# A nanobody against an integrase DNA-binding domain-containing protein

The starting design was a nanobody (VHH) of 122 residues, set against an integrase DNA-binding domain-containing protein from Roseomonas mucosa. All structures and outcomes described here were predicted by computer, and none was tested experimentally.

Target sequence, possibly one domain of the protein: MKVRALLAKGEAKRTSDGGNLYLVVTGPETGNWALRYMREGKAREMGLGAAVLDGRGAGLTLAEARDEAARLVRILRDGGDPLAVWIGME

Starting nanobody: QVQLQESGGGLVQAGDSLRLSCTTSGSIRNIVANGWFRQAPGEEREFGASIFWFGETEYADSVKGRFTISRDNAKNTVYLQMNSLKAEDTAVYYCAAKANRLGPGGPYEIYWGQGTQVTVSS

Here is the predicted structure of the unmutated complex.
């Protein structure tokens, strides 16, 4: 995935990183990471945070987004729900 | 570093509406989700509602259709609109944020506010 070029182009679209991870561009230099998955027969999209090119700003780099996506996919594969992560967190 | 502050709690009558606010401040790398939880005396804290980065929402069955979570990113504020309140909604309401603190590769943690009391009299 060429994140810098996608952000610079600014075309509104979703671009797959080859799995459940997507870059969602909404305008010039405006992108967000998303996890797309199926739950109970419905397609779901979970935002993971703003896309950044390095670790100095608010948001996630490509490497960080890949790490988070891998963690969430593991939850899904184990029969969990990423949204249910709040349960039992006291 | 990360601070959540609830406001808008109070005493209301059954059937009334109330809107809670939660403002986030401090050094936050990334907020994945915001939520509202509640705790009645002698009970465990229970999930009420959550809103995710793209605005997808989830609700506990006990509040679904009556409560609405929303977010104003410009103000770093999350709201809980509570309609058709019942005595069993009486609790301390806590806002929560699942967020990565400053620093690359850090784990996501859950941050809690101090709570705001909601009391519903019949």
């Amino acid at each position: 995935m060429k994140v810098r070029a996608l952000l610079a182009k600014g075309e509104a679209k979703r671009t797959s990183d080859g799995g459940n991870l997507y870059l969602v561009v909404t305008g010039p230099e405006t992108g967000n990471w998303a996890l797309r998955y199926m739950r109970e027969g419905k397609a779901r999209e979970m935002g993971l945070g703003a896309a950044v090119l390095d670790g100095r700003g608010a948001g996630l780099t490509l490497a960080e987004a890949r790490d988070e996506a891998a963690r969430l996919v593991r939850i899904l594969r184990d029969g969990g729900d990423p949204l249910a992560v709040w349960i039992g967190m006291e | 570093q990360v601070q959540l502050q609830e406001s808008g709690g109070g005493l209301v009558q059954a059937g009334d509406s109330l809107r809670l606010s939660c403002t986030t401040s401090g050094s936050i790398r990334n907020i994945v989700a915001n939520g509202w939880f509640r705790q009645a005396p002698g009970e465990e804290r229970e999930f009420g509602a959550s809103i995710f980065w793209f605005g997808e929402t989830e609700y506990a069955d006990s509040v679904k259709g009556r409560f609405t979570i929303s977010r104003d990113n410009a103000k770093n504020t999350v709201y809980l609109q509570m309609n058709s309140l019942k005595a069993e909604d009486t609790a301390v309401y806590y806002c929560a944020a699942k967020a990565n603190r400053l620093g690359p590769g850090g784990p996501y943690e859950i941050y809690w506010g101090q709570g705001t009391q909601v009391t519903v009299s019949s």

Numbering runs sequentially along each chain, without an antibody scheme, and residues belong to the nanobody unless assigned to the target.

The nanobody gathered Ala33, Phe37, Phe47, Ser50, Ala96, Lys98 and Ile110 around Trp86, a helical residue of the target. CDR2 laid Phe52, Trp53 and Phe54 across the target's strands, while Glu56 formed a salt bridge with target Arg44. Two arginines, Arg29 and Arg45, paired with target Glu64 and Glu90, respectively.

Each mutant was compared with the template, the best design up to that point, which was initially the starting nanobody.

## N34I+E56W

N34I+E56W ranked lower than the template. Asn34 had only grazed target Trp86, whereas Glu56 had paired with target Arg44 through a charge that tryptophan lacks. That loss was a plausible cause, but the mutant could not be placed reliably and the two mutations were not separated.

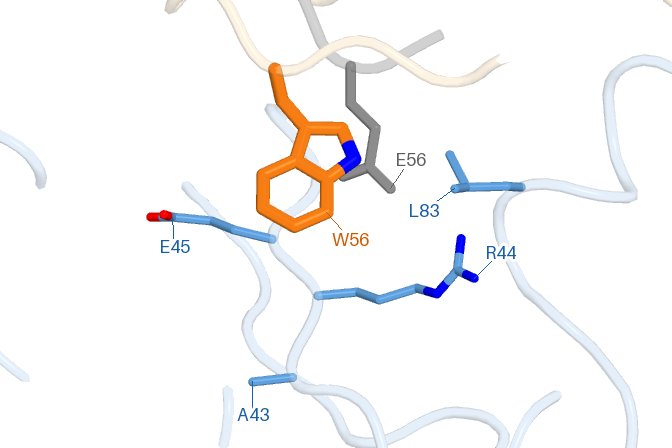
E56W is shown near target Arg44, Glu45 and Leu83, with the old side chain in gray, the new one in orange and the target's residues in blue. Throughout, dashed lines are the polar contacts of just the one model drawn; a bond that most other predictions lack is treated as absent in the text.

## F54T+G105N

The calculation disfavored F54T+G105N. Phe54 had covered target Asn32, Ala34, Glu45 and Gly47, and the Gly105 backbone had hydrogen-bonded to target Glu64. Threonine may have been too small for that surface, or asparagine may have restricted the loop; no dependable pose emerged to decide the matter.

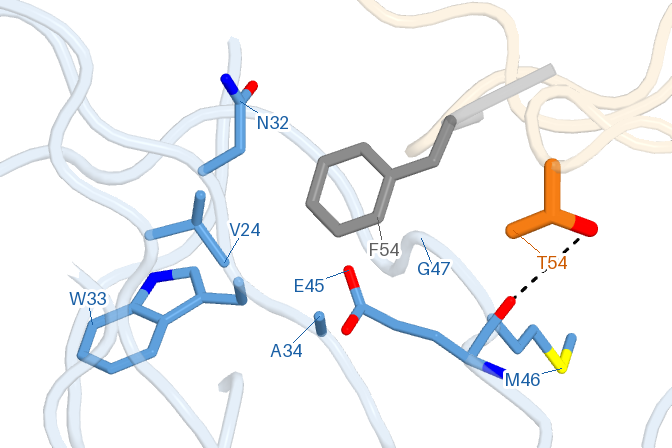
F54T is shown with target Asn32, Ala34, Glu45 and Gly47.

## E56R+I110V

E56R+I110V also ranked lower. It reversed the charge facing target Arg44 and shortened a side chain that had rested on target Trp86 and Met89. Repulsion and poorer packing were both possible, although the mutant's placement was uncertain.

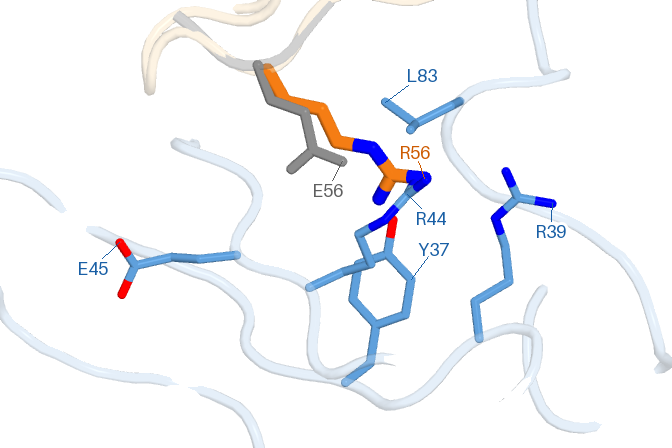
E56R is overlaid on the template's pose near target Arg39, Arg44 and Glu45.

## F54Y

The single mutation F54Y was disfavored. It added only a hydroxyl to the ring lying on the target's strands, yet left no trustworthy pose. The site may have lacked room for the oxygen, or a hydrogen-bond partner to repay its removal from water.

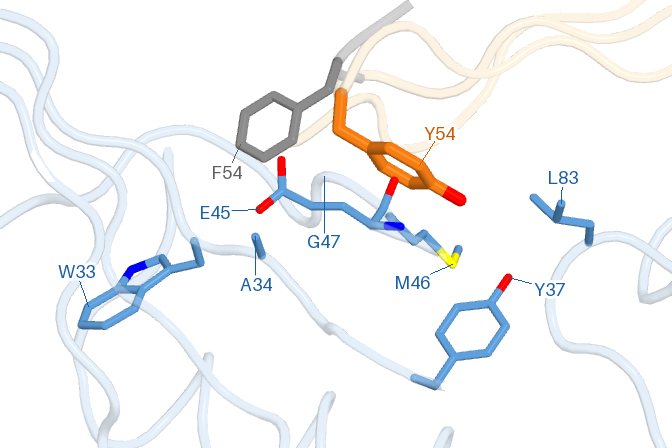
F54Y is overlaid on the template's pose beside target Ala34, Glu45 and Gly47.

## A96Y+I110R

A96Y+I110R ranked below the template, still the starting design. Both original residues had touched target Trp86, and Ile110 had also reached target Met89. A bulky ring and a new charge may have disturbed this nonpolar cluster, but no reliable structure showed how.

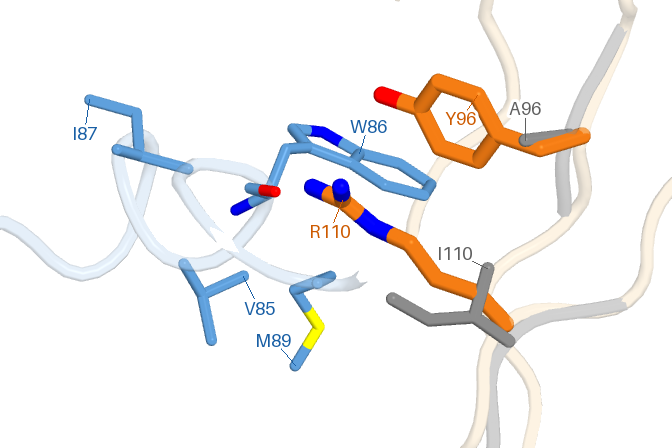
A96Y+I110R is overlaid on the template's pose near target Trp86 and Met89.

## V32I

V32I ranked higher and became the template. Val32 had barely reached target Met46, Gly47 and Leu48, whereas isoleucine, larger by one carbon, settled against that leucine. The gain probably came from closing a small hydrophobic gap while keeping a β-branched side chain.

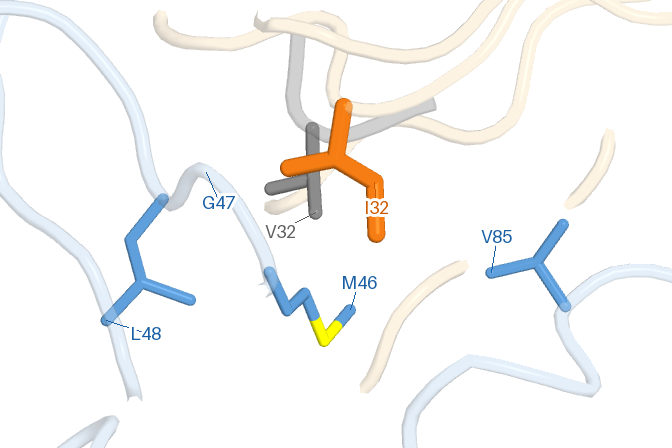
V32I is shown with target Met46, Gly47 and Leu48.

## R29S+N30V

The calculation disfavored R29S+N30V. Arg29 had made a salt bridge with target Glu64 and a hydrogen bond to the backbone of target Gly59; serine merely brushed the target's loop at Ala58 and Gly59. Position 30 exchanged its contact with target Leu60 for one with target Gly59, which may have been poor compensation for the lost polar links.

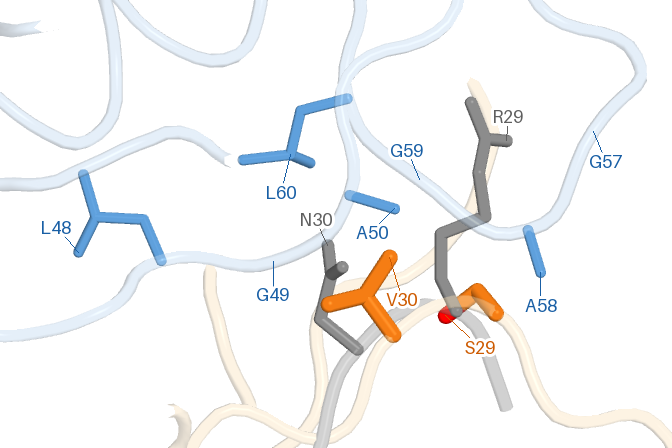
R29S+N30V is shown beside target Ala58, Gly59 and Leu60.

## W53I+E58Y

W53I+E58Y was favored and was carried forward with V32I. Trp53 had hydrogen-bonded to target Asn32 and covered target Gly47, Gly49 and Ala50, of which isoleucine kept only Gly47. Glu58 had lacked a steady partner, but tyrosine lay against target Asp81, Leu83 and Ala84.

The nanobody shifted. Relative to the template, Phe52 gained contact with target Met46 and Glu56 recovered its salt bridge with target Arg44, while Arg29 and Asn30 released target Gly59, Leu60 and Glu64. Replacing an idle carboxylate with a ring near an acidic and nonpolar patch was an attractive explanation, but neither mutation was tested alone.

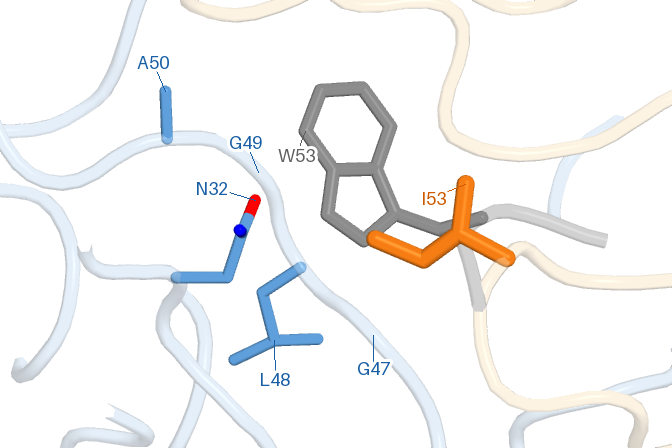
W53I is shown with target Asn32, Gly47, Gly49 and Ala50.

## A96L+Y108H

A96L+Y108H ranked far lower. Ala96 had adjoined target Trp86, while Tyr108 had spanned target Leu48, Glu68 and Met89 and hydrogen-bonded to that leucine's backbone. No convincing pose remained. The larger residue at 96 may have crowded the tryptophan, and histidine may have been too short to preserve the bond.

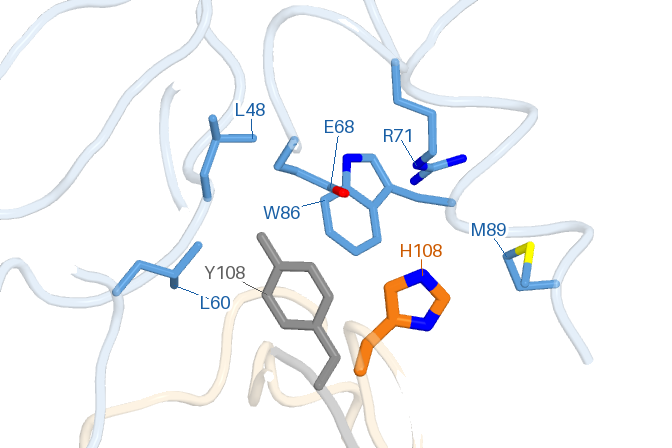
Y108H is shown among target Leu48, Glu68 and Met89.

## A33V+K98G

The calculation strongly disfavored A33V+K98G. Both original side chains had lain against target Trp86, with Lys98 also touching target Met89. Valine added bulk, while glycine removed a long side chain and freed the backbone. Either could have unsettled the site, and the mutant's position remained unresolved.

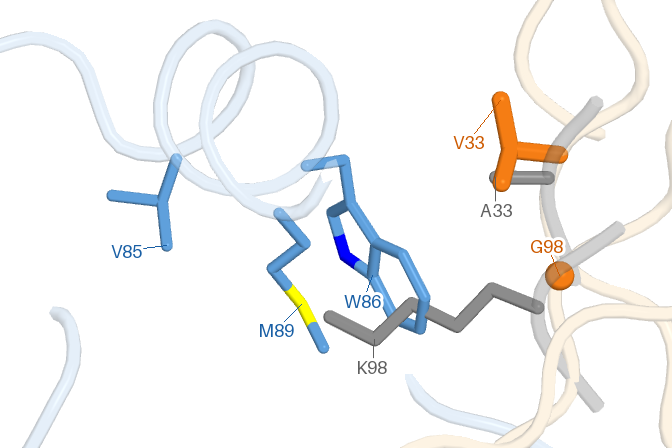
A33V+K98G is shown with target Val85, Trp86 and Met89.

## N34T+L102A

N34T+L102A ranked higher, and both mutations entered the template. Thr34 made no steady contact where asparagine had skimmed target Trp86. Ala102 kept leucine's contact with target Ala58 but lost target Gly57, and nearby Asn100 now also met target Ala58. A smaller residue may have let CDR3 sit closer to this loop, though the contacts explained little of the gain.

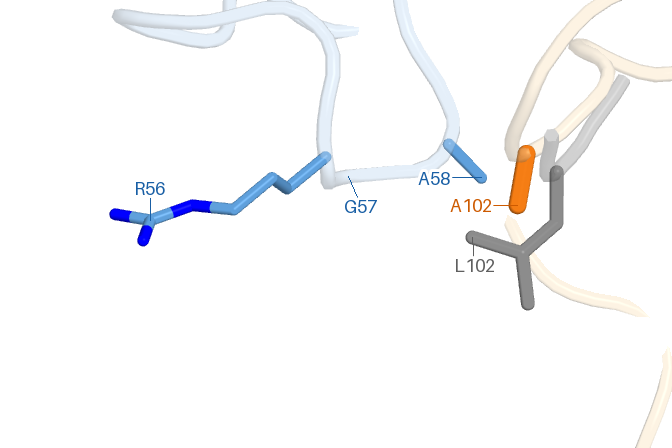
L102A is shown beside target Arg56, Gly57 and Ala58.

## R29A+F54L

R29A+F54L ranked lower than the new template. Position 29 had no steady partner before or after. Phe54 had reached target Val24, Ala34, Glu45 and Gly47, but leucine retained only the latter pair, suggesting that lost coverage of the strands was responsible.

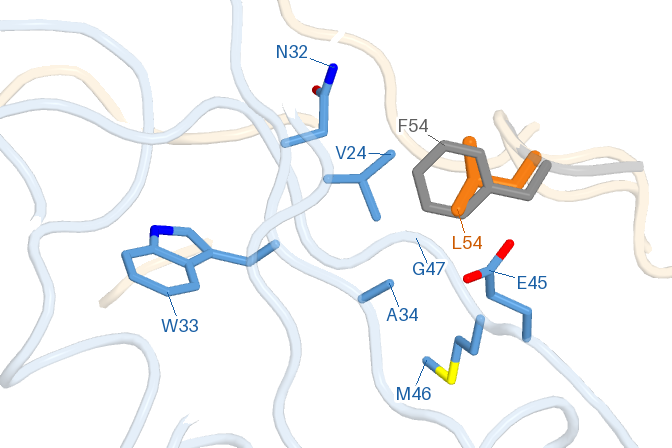
F54L is shown with target Val24, Ala34, Glu45 and Gly47.

## R29A+F52L

R29A+F52L was heavily disfavored. Position 29 stayed disengaged, while Leu52 kept target Met46 and Leu83 and added target Trp86 and Ile87. Elsewhere, Ile32 left target Leu48 for other partners, Phe37 lost target Trp86, and Glu56 no longer lay along target Arg44. The phenyl ring may have held its neighbors in an arrangement that the new contacts could not replace.

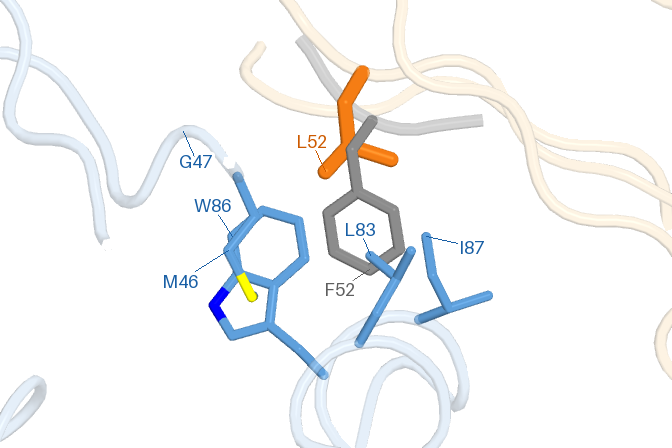
F52L is shown among target Met46, Leu83, Trp86 and Ile87.

## F54L

On its own, F54L ranked lower. Leucine again touched target Glu45 and Gly47 but missed target Val24 and Ala34, so the decline did not require R29A. Together with the tyrosine and threonine mutants, this suggested a preference for a broad, flat, wholly nonpolar side chain.

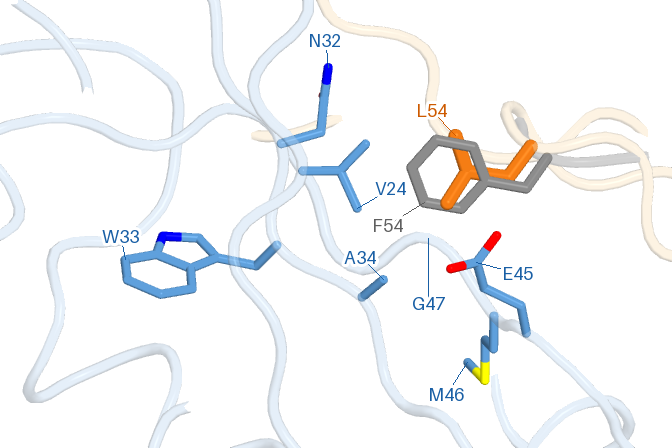
F54L alone is shown near target Val24, Ala34, Glu45 and Gly47.

## F52L+K98L

F52L+K98L ranked far below the template. Leu98 preserved the contact with target Trp86, while Leu52 kept target Leu83 but lost target Met46. The nanobody moved and, despite some new contacts, Ile53 parted from target Gly47 and Tyr58 from target Asp81. Leucine at 52 had again accompanied a rearranged interface, although K98L could have contributed.

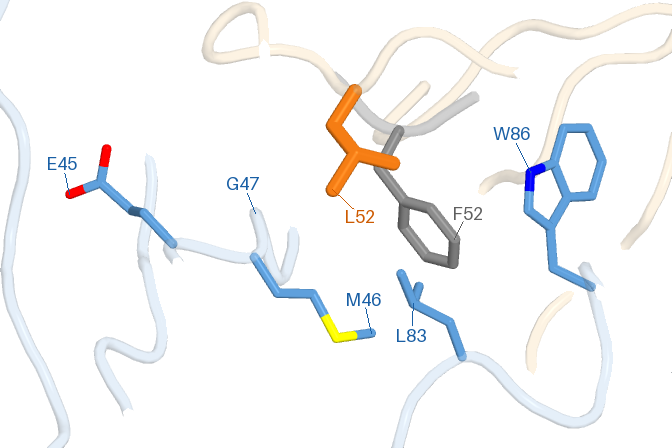
F52L is shown with target Met46, Gly47 and Leu83.

## T57D+Y108N

The calculation strongly disfavored T57D+Y108N. Position 57 remained marginal. Asn108 only grazed target Met89, giving up tyrosine's packing against target Leu48 and Glu68 and its hydrogen bond to the target backbone. Phe37 and Asn100 lost contacts too, though the Gly103 backbone gained a bond to target Glu64. The missing tyrosine seemed the likelier cause, but was not isolated.

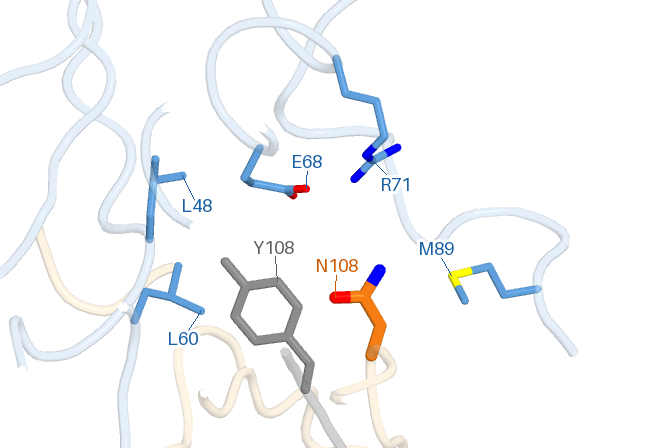
Y108N is shown near target Leu48, Glu68 and Met89.

## R29A+K98L

R29A+K98L ranked about level with the template and was not adopted. Leu98 rested on target Trp86 as lysine had, and Ala29 formed a backbone-to-backbone hydrogen bond with target Ala50. Tyr108 gained hydrogen bonds to target Glu68 and Arg71, while Asn100 let go of target Ala50, Ala58 and Gly59. Gains and losses may have roughly cancelled.

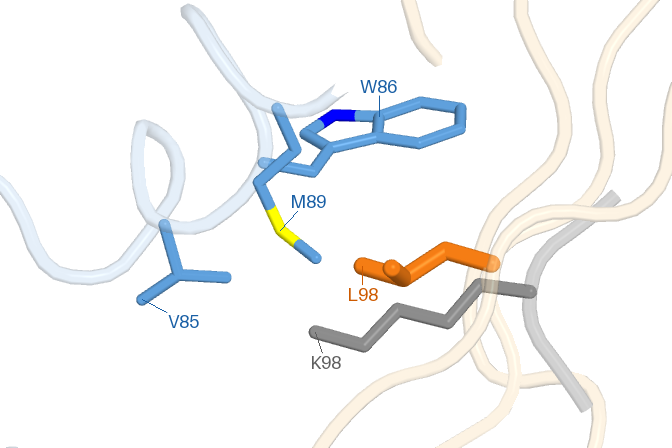
K98L is shown with target Val85, Trp86 and Met89.

## T57W+N100W

T57W+N100W ranked much lower. Position 57, previously peripheral, bonded through its backbone to target Arg44. Trp100 extended asparagine's contacts with target Ala58 and Gly59 to target Leu60 and Glu64, but forfeited the hydrogen bond to the backbone of target Ala50. That loss or the added bulk may have mattered; the broader contacts did not explain so large a fall.

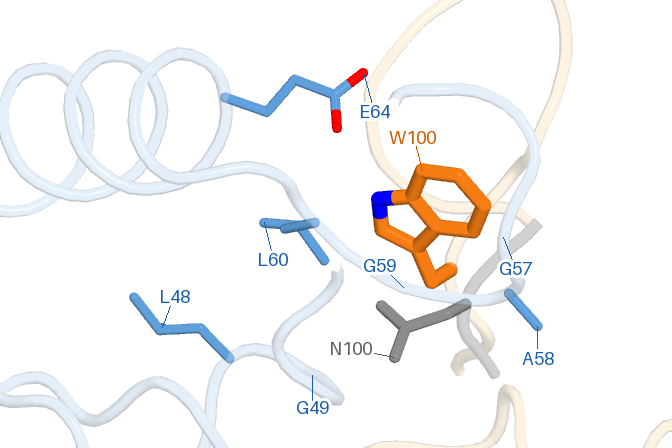
N100W is shown beside target Ala58, Gly59, Leu60 and Glu64.

## K98L

K98L alone was strongly disfavored. Lys98 had lain against target Trp86, and the mutant could not be positioned with confidence. The same mutation had been tolerated alongside R29A, so its effect apparently depended on position 29, for reasons the contacts did not reveal.

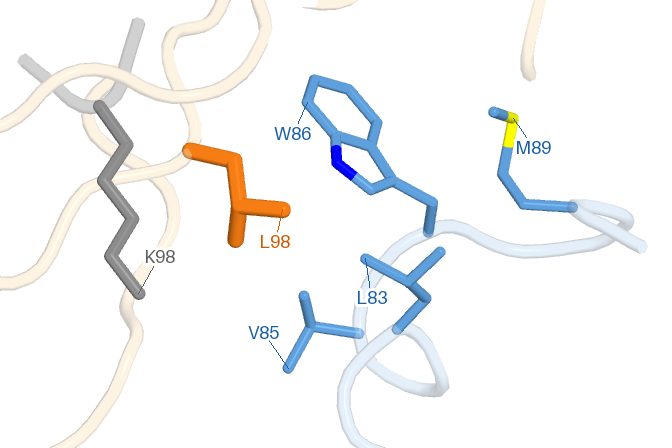
K98L alone is shown near target Leu83, Trp86 and Met89.

## The resulting design

The best design carried V32I+N34T+W53I+E58Y+L102A. It ranked far higher than the starting nanobody, and its interface was predicted with moderate confidence.

Final sequence: QVQLQESGGGLVQAGDSLRLSCTTSGSIRNIIATGWFRQAPGEEREFGASIFIFGETYYADSVKGRFTISRDNAKNTVYLQMNSLKAEDTAVYYCAAKANRAGPGGPYEIYWGQGTQVTVSS

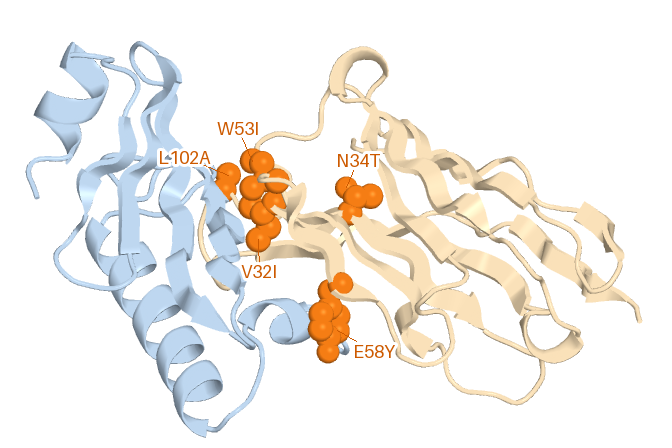
The final complex is shown with the target in pale blue, the nanobody in pale orange and the side chains that differ from the start as orange spheres.

## What the predictions favored

The predictions favored a close enclosure of target Trp86 by Ala33, Phe37, Phe47, Ser50 and Lys98. Along the target's strands, they preferred phenylalanine at 52 and 54 and isoleucine at 32. Tyr58 covered the patch around target Leu83, although it arrived together with the smaller Ile53 and could not take sole credit.

The modelled polar anchors were an acid at 56 facing target Arg44, and Asn100 and Tyr108 bonding to the target backbone at Ala50 and Leu48. A small residue at 102, introduced with Thr34, sufficed beside the target's loop.

The clearest changes to avoid were leucine or tyrosine at 54 and K98L by itself. Paired mutations also argued, less directly, against leucine at 52, removing the acid at 56, shortening Tyr108, and adding bulk at 33, 96 or 100. Overall, the calculation favored preserving these fitted contacts over simply covering more of the target.